# A helical minibinder against trafficking protein particle complex subunit 6B

The starting design was a helical minibinder of 90 residues, and how it sat on its target was uncertain: modelling gave it no reliable placement. The target was trafficking protein particle complex subunit 6B from Pancrustacea, or possibly one domain of it. All structures and binding effects described here were computed, not measured.

Target sequence: MSEEILFDCLHAEIVNYCLDSNKEHDLATLEYIGFTTGYRLIERLTREVSRFKDELETMKFICTDFWMLIYKKQVDNLRTNNHGMYVVQDKAFRFLTRISPGTKQLEHAPKFVAFTCGLVRGALSNLGINSTVTAEVQSIPACKFHIEVNRN

Starting binder sequence: NLALDQLKELAKIFSKKDKAVGKFVKKKAKELEKLLKDTDDEEEKDVVTAKFLAKAFSEGLYFADNHPKSSAQAVEFFVKLFDVYIDLMN

The two are predicted to dock like this:
Amino acid sequence: MSEEILFDCLHAEIVNYCLDSNKEHDLATLEYIGFTTGYRLIERLTREVSRFKDELETMKFICTDFWMLIYKKQVDNLRTNNHGMYVVQDKAFRFLTRISPGTKQLEHAPKFVAFTCGLVRGALSNLGINSTVTAEVQSIPACKFHIEVNRN
Amino acid sequence: NLALDQLKELAKIFSKKDKAVGKFVKKKAKELEKLLKDTDDEEEKDVVTAKFLAKAFSEGLYFADNHPKSSAQAVEFFVKLFDVYIDLMN
Repeated sequence: MSEEILFDCLHAEIVNYCLDSNKEHDLATLEYIGFTTGYRLIERLTREVSRFKDELETMKFICTDFWMLIYKKQVDNLRTNNHGMYVVQDKAFRFLTRISPGTKQLEHAPKFVAFTCGLVRGALSNLGINSTVTAEVQSIPACKFHIEVNRN
Repeated sequence: NLALDQLKELAKIFSKKDKAVGKFVKKKAKELEKLLKDTDDEEEKDVVTAKFLAKAFSEGLYFADNHPKSSAQAVEFFVKLFDVYIDLMN
């Protein structure tokens, strides 16, 4: 089974769920489901991979191999303050590419990014990194994911 | 079919935990079983299974929205449903 077909089907159903304006969506639940999915995906993807050298190399893996598995592209930009804050940018984020650009659509952006926030948090958790992941959508279809590593 | 076997096992687990969730999962298992019987090509069965499980996920979200007393058990099912879905990658 091609991973591309699996994720295409899943992405389509998540978009359909998010576009249904007749329901208020539980974003915390969607994020949590993303968390468990990301945790399991990274576990499979890194089964034969040696432990990463440091936190930055882990983030690079998320931006390359993990993103390629799920979205069939690499992240467009990775920024860091070298103190546990990372910003990951996808300029044509798959869940937003079918949404009309405009300020009215920006109010609905949180539901389209919640699953992916979970995916990233879950993947990092499997790799031993506790994080808080939020998303910023200023201009559809671009999305920035803000990753704050928790050192508690 | 491994996905069908896993879904049947989840139906048994959740029938003991929550009657409404158990009925929902059992219904999905029966629907997948019928769909697989109507599909002759083994390669097509994998695609059909992936499409079915993705739709079962979205239907499960609606189920949880409409059954607040069962929502905790429905979320547990969704977590395990993604395990089944990911296993199709093998």

Each step made one or two substitutions in the running best, initially the starting design, and was judged against it.

## The side chains of helix 3

The first step changed binder valine 47 to methionine and serine 58 to lysine. As throughout the starting design, the old residues had no assignable partners. Predicted binding was about the same, and neither substitution was kept. Met47 lay against target Ile5, while Lys58 met target Tyr17 and formed a salt bridge with Glu13. These plausible contacts brought no evident advantage.

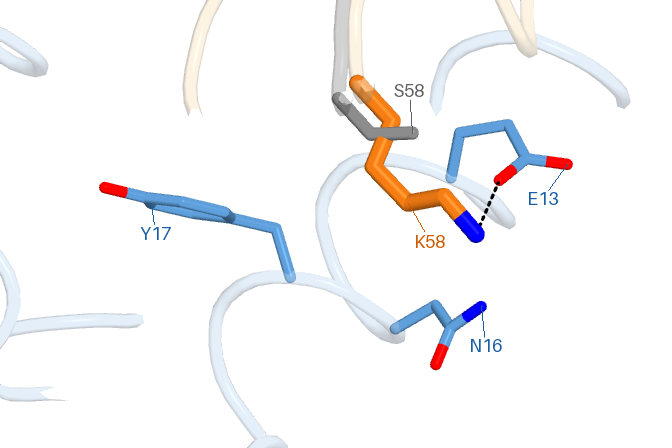
Serine 58 to lysine near target Glu13, Asn16 and Tyr17, with the old side chain gray, the new one orange and target residues blue. In every panel, a dashed line is a polar contact in that particular model; the discussion ignores those that don't recur across predictions.

Next, binder aspartate 46 was changed to phenylalanine. The substitution was predicted to be neutral and was set aside. Trading a charge for an aromatic ring left the binder's placement unresolved.

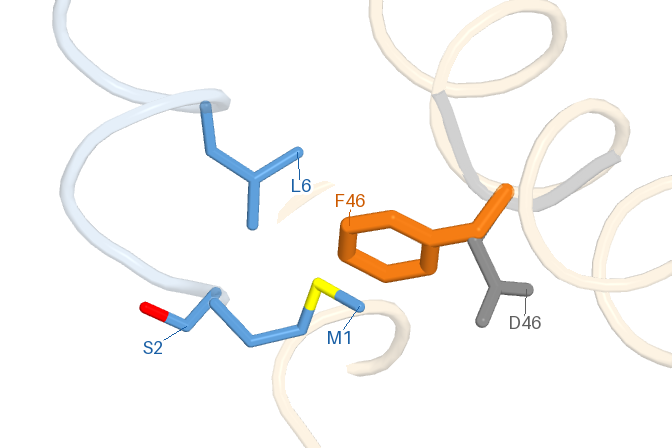
Aspartate 46 to phenylalanine, with target Met1, Ser2 and Leu6.

Changing binder alanine 54 to leucine enlarged a small nonpolar side chain. Predicted binding was weaker, so alanine stayed. The position may have had little room, but without a dependable pose this remained a conjecture.

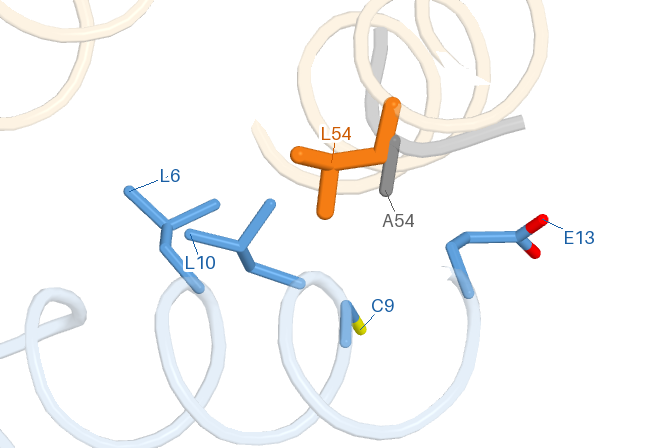
Alanine 54 to leucine, with target Leu6, Cys9, Leu10 and Glu13.

Binder lysine 55 to serine removed a long, positively charged side chain. This was expected to leave affinity essentially unchanged and was not retained. The modelled complex was again too uncertain to interpret.

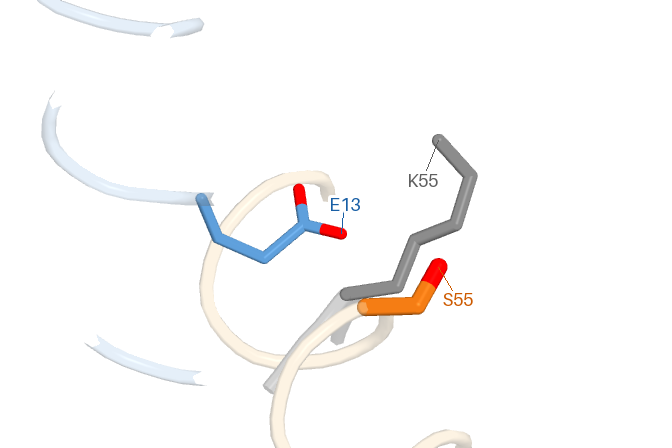
Lysine 55 to serine, beside target Glu13.

Binder asparagine 66 to lysine added a positive charge farther along the helix. The predicted effect was neutral, and no settled placement emerged. The starting design remained the running best.

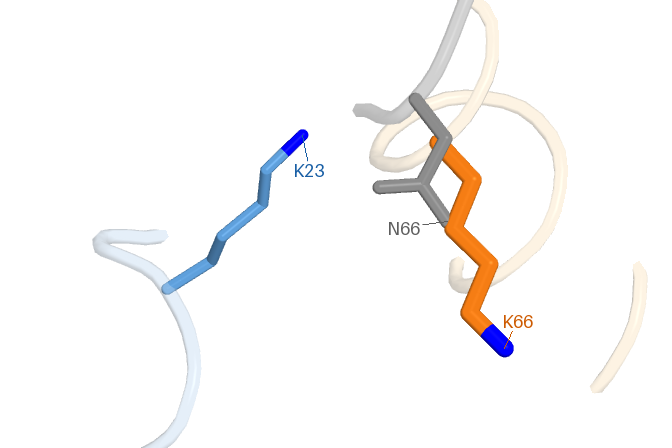
Asparagine 66 to lysine, beside target Lys23.

## Along helix 4

In helix 4, binder serine 71, whose partners were likewise unknown, was changed to lysine. The variant was expected to be a stronger binder and became the running best. It had a defined pose, in which Lys71 formed a salt bridge with target Asp26 and both touched and hydrogen-bonded to Thr29. Lysine's reach and charge probably helped locate the helix against an acidic group that serine could not engage as well.

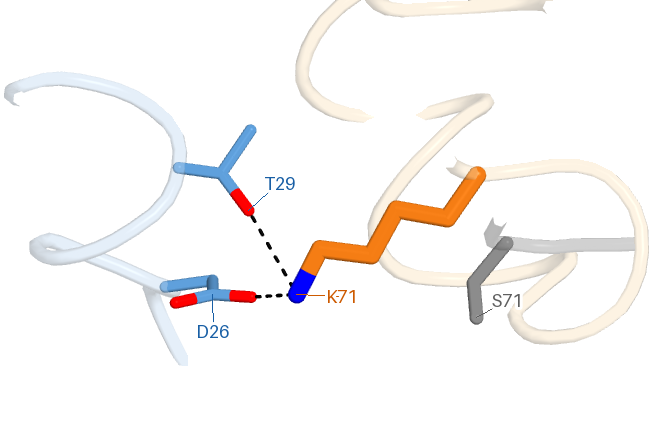
Serine 71 to lysine, with target Asp26 and Thr29.

The following step combined binder phenylalanine 78 to isoleucine with tyrosine 85 to methionine. Phe78 had rested on target Ile33, while Tyr85 had lain against target Leu6 and Leu10 and hydrogen-bonded to the Leu6 backbone. Predicted binding was much stronger, and both substitutions were carried forward. Ile78 kept the contact with target Ile33, and Met85 the one with Leu6. Elsewhere, binder Asn90 gained a hydrogen bond to target Arg44, and binder Lys71 lost its bond to Thr29. The slimmer side chains may have fitted this nonpolar surface better than rigid rings, although their separate contributions were unknown.

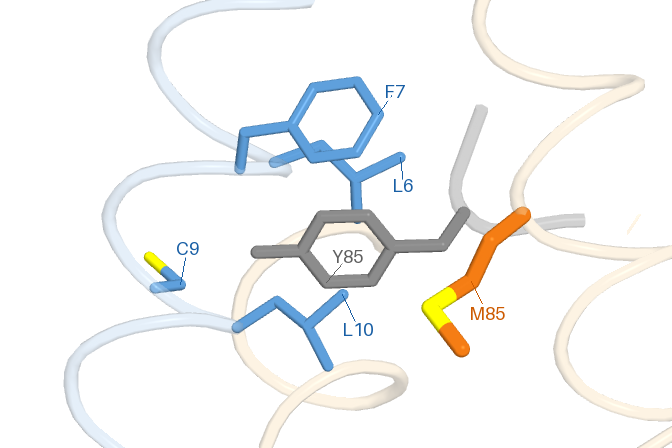
Tyrosine 85 to methionine, with target Leu6, Phe7, Cys9 and Leu10.

Binder valine 79 to methionine was then paired with asparagine 90 to glutamate, in the terminal loop. Val79 had touched target Tyr32 and Thr36, and Asn90 had hydrogen-bonded to target Arg44. Together they were predicted to be neutral and were not kept. Met79 met the same partners as valine, while Glu90 formed salt bridges with target Arg44 and Arg47. Binder Leu61, Tyr62 and Val75 lost packing contacts, which may have offset any benefit from the new charge pairs.

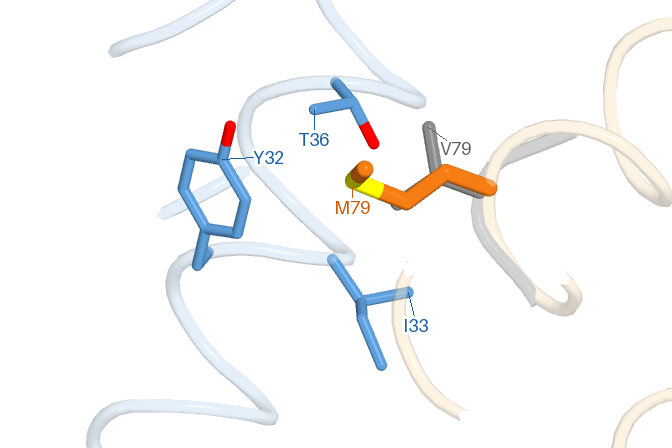
Valine 79 to methionine, with target Tyr32, Ile33 and Thr36.

Binder aspartate 87, which only grazed target Arg44, was changed to glutamine. Expected affinity hardly moved, and aspartate stayed. Gln87 found no consistent partner, although binder Thr49 gained a contact with target Met1. Position 87 appeared to contribute little.

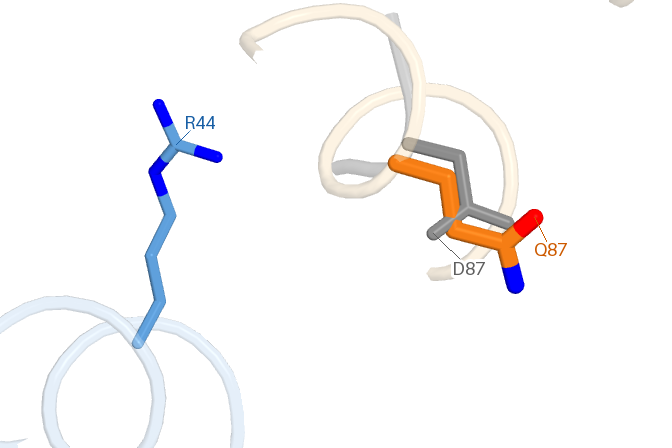
Aspartate 87 to glutamine, beside target Arg44.

## The face formed by both helices

In helix 3, binder alanine 54 to glutamate was combined with aspartate 65 to glutamine. Ala54 had sat against target Cys9, and Asp65 had touched and hydrogen-bonded to target Tyr17. The pair was predicted to be strongly deleterious and was discarded. Glu54 lay among target Leu6, Cys9 and Leu10, while Gln65 kept the bond to target Tyr17 and added one to the Glu24 backbone. Binder Lys51, Lys55 and Asn66 lost contacts, although Lys71 and Val79 gained some. A larger, charged group in a tight nonpolar site was a likely cause, consistent with the earlier leucine result, but a cost from Gln65 could not be excluded.

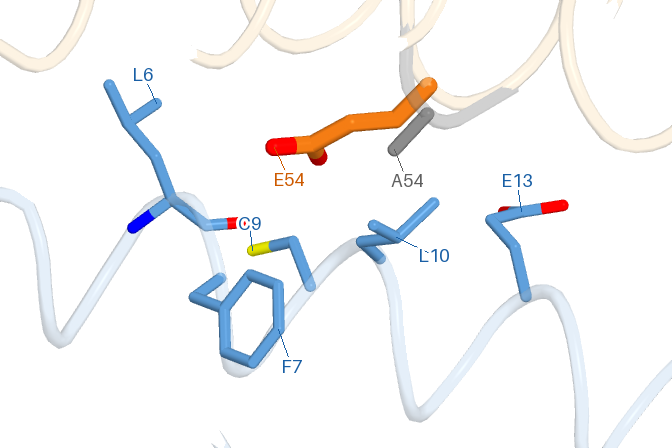
Alanine 54 to glutamate, with target Leu6, Phe7, Cys9, Leu10 and Glu13.

Binder phenylalanine 82, whose ring lay against target Phe7, Thr37 and Leu41, was changed to threonine. This was expected to enhance affinity greatly, and the variant became the running best. Thr82 itself only brushed target Ile33 and Thr37. However, binder Met89 now reached target Leu41, binder Thr49 touched target Met1, and binder Asn90 formed a backbone hydrogen bond with that methionine. Binder Leu61 lost contact with target Leu30. The ring may have propped the surfaces apart, so that removing it let other residues settle against the target.

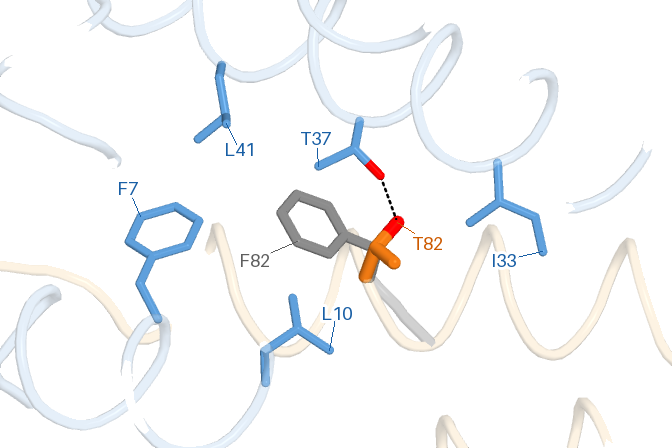
Phenylalanine 82 to threonine, with target Phe7, Leu10, Ile33, Thr37 and Leu41.

Another step joined binder tyrosine 62 to alanine with aspartate 83 to glutamate. Tyr62 had leaned on target Tyr17 and Asp20, hydrogen-bonding to the latter, and Asp83 had packed against target Arg40 in a salt bridge. Predicted binding was weaker, and the running best stood. Ala62 scarcely reached target Tyr17, while Glu83 kept the salt bridge without the packing. Binder Glu76 also paired with Arg40, but target Asp26 lost its bridge to binder Lys71 and lay near the like charge of binder Asp65. Losing the tyrosine plausibly unsettled this polar edge, though the step did not separate the two substitutions.

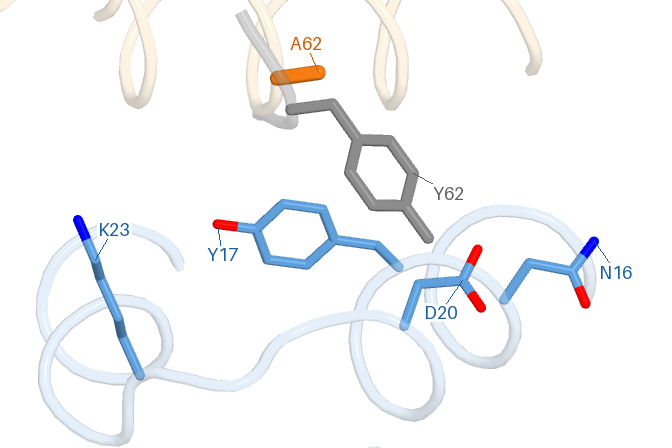
Tyrosine 62 to alanine, with target Asn16, Tyr17, Asp20 and Lys23.

## Around target Leu41 and Arg44

Binder valine 75 to isoleucine was tried with isoleucine 86 to aspartate. Val75 had contacted target Thr29 and Tyr32, and Ile86 had rested on target Leu41. The result was expected to be a weaker binder and was dropped. Ile75 retained valine's partners, whereas Asp86 left Leu41 for a salt bridge with target Arg44. Despite some gains elsewhere, binder Met89 also parted from Leu41, and contacts with target Met1 were lost. The charge pair probably failed to repay the lost nonpolar packing, although Ile75 may have contributed.

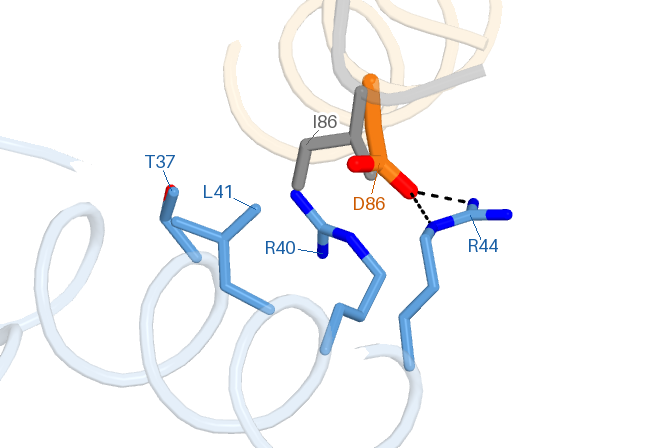
Isoleucine 86 to aspartate, with target Thr37, Arg40, Leu41 and Arg44.

In the terminal loop, binder methionine 89 was changed to leucine. Met89 had touched target Glu3, Phe7 and Leu41, with its backbone hydrogen-bonded to Arg44. The substitution was predicted to be neutral and was not adopted. Leu89 exchanged target Leu41 for Leu6 and preserved the other interactions, suggesting that either nonpolar side chain could serve.

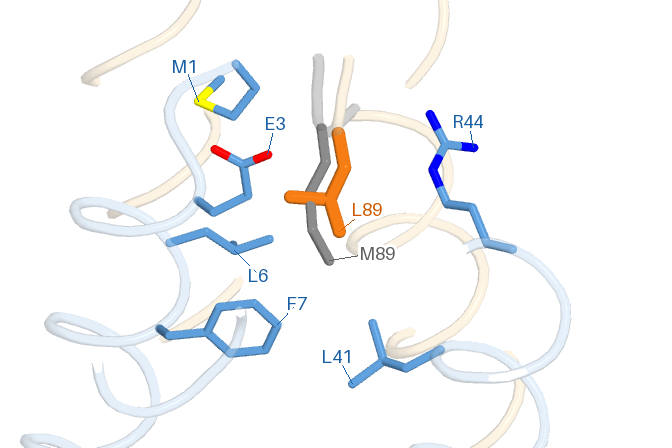
Methionine 89 to leucine, with target Met1, Glu3, Leu6, Phe7, Leu41 and Arg44.

Binder isoleucine 86, still resting on target Leu41, was next changed to tryptophan. This was expected to reduce affinity sharply, so isoleucine remained. Trp86 spread across target Leu41, Arg44 and Leu69, but binder Thr49 and Leu88 lost their hold on target Met1. The bulky ring may have displaced the end of the helix. Together with the aspartate variant, this suggested a need for both nonpolar character and moderate size.

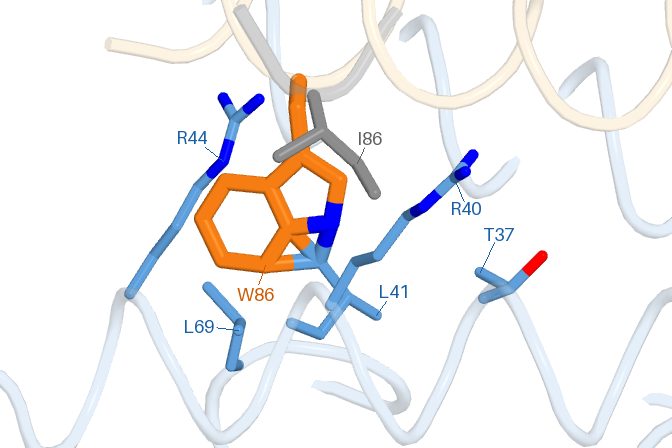
Isoleucine 86 to tryptophan, with target Thr37, Arg40, Leu41, Arg44 and Leu69.

## The polar rim

Binder glutamate 76, hydrogen-bonded to target Tyr32, was changed to lysine. Predicted binding stayed about level, and glutamate was retained. Lys76 had no lasting contact with the target, so the original bond was probably worth little, as is common where water competes for polar groups.

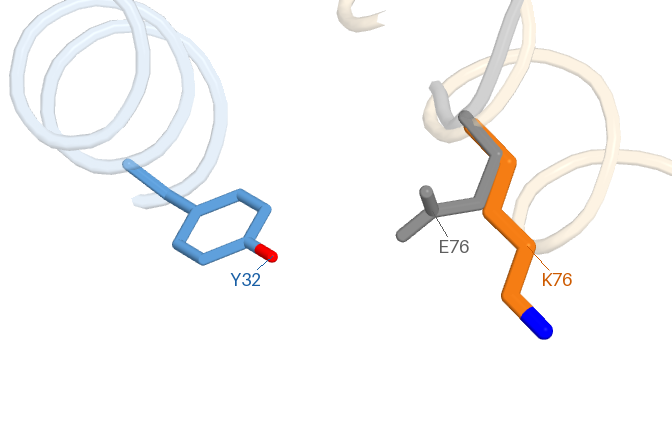
Glutamate 76 to lysine, beside target Tyr32.

Binder asparagine 66 to aspartate altered a residue that hydrogen-bonded to target Lys23. The predicted effect was neutral, leaving the running best unchanged. Asp66 formed a salt bridge with that lysine, and binder Leu61 regained contact with target Leu30. The cost of stripping water from the charges may have cancelled their attraction. Lysine had made no difference here either, albeit in the unplaced starting design.

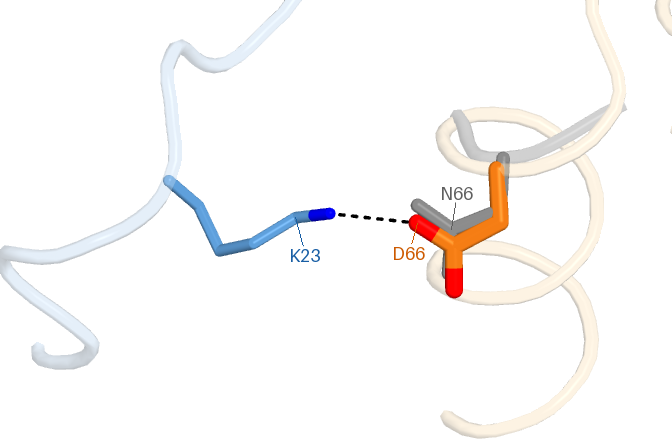
Asparagine 66 to aspartate, beside target Lys23.

## The assembled interface

The best design overall carried serine 71 to lysine, phenylalanine 78 to isoleucine, phenylalanine 82 to threonine and tyrosine 85 to methionine, all in helix 4. Its predicted binding was much stronger than that of the start, and its interface was modelled with confidence.

Final binder sequence: NLALDQLKELAKIFSKKDKAVGKFVKKKAKELEKLLKDTDDEEEKDVVTAKFLAKAFSEGLYFADNHPKSKAQAVEFIVKLTDVMIDLMN

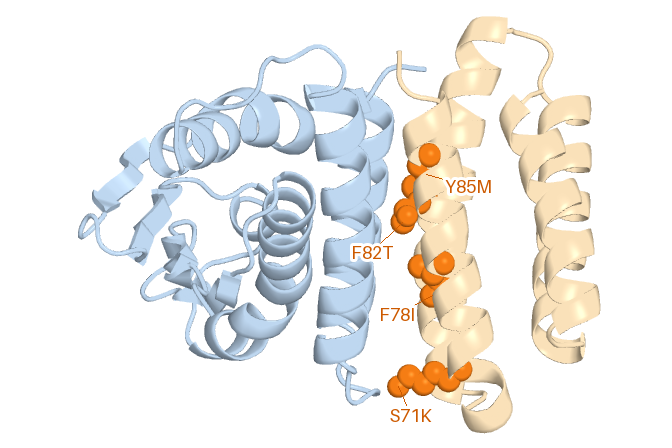
The whole final complex, with the target pale blue, the binder pale orange and side chains that differ from the start as orange spheres.

The predictions favored two binder helices presenting modest side chains to the target's nonpolar surface. On helix 4, that meant Ile78 against target Ile33 and Met85 against target Leu6 and Leu10, tested only as a pair, along with a small residue at 82 and a medium nonpolar one at 86 against target Leu41. On helix 3, little Ala54 fitted beside target Cys9, while Phe57, which was never varied, covered target Leu10, Ile14 and Ile33.

Around this core, the predictions most clearly favored binder Lys71 opposite target Asp26. They also supported keeping binder Tyr62 beside target Tyr17 and Asp20 together with binder Asp83 against target Arg40. Altering the charge at binder positions 66, 76 or 87 made little predicted difference. The features to avoid were aromatic bulk at 82 or 86, the original pair of rings at 78 and 85, a larger residue at 54 and, less certainly, a negative charge at 54 or 86.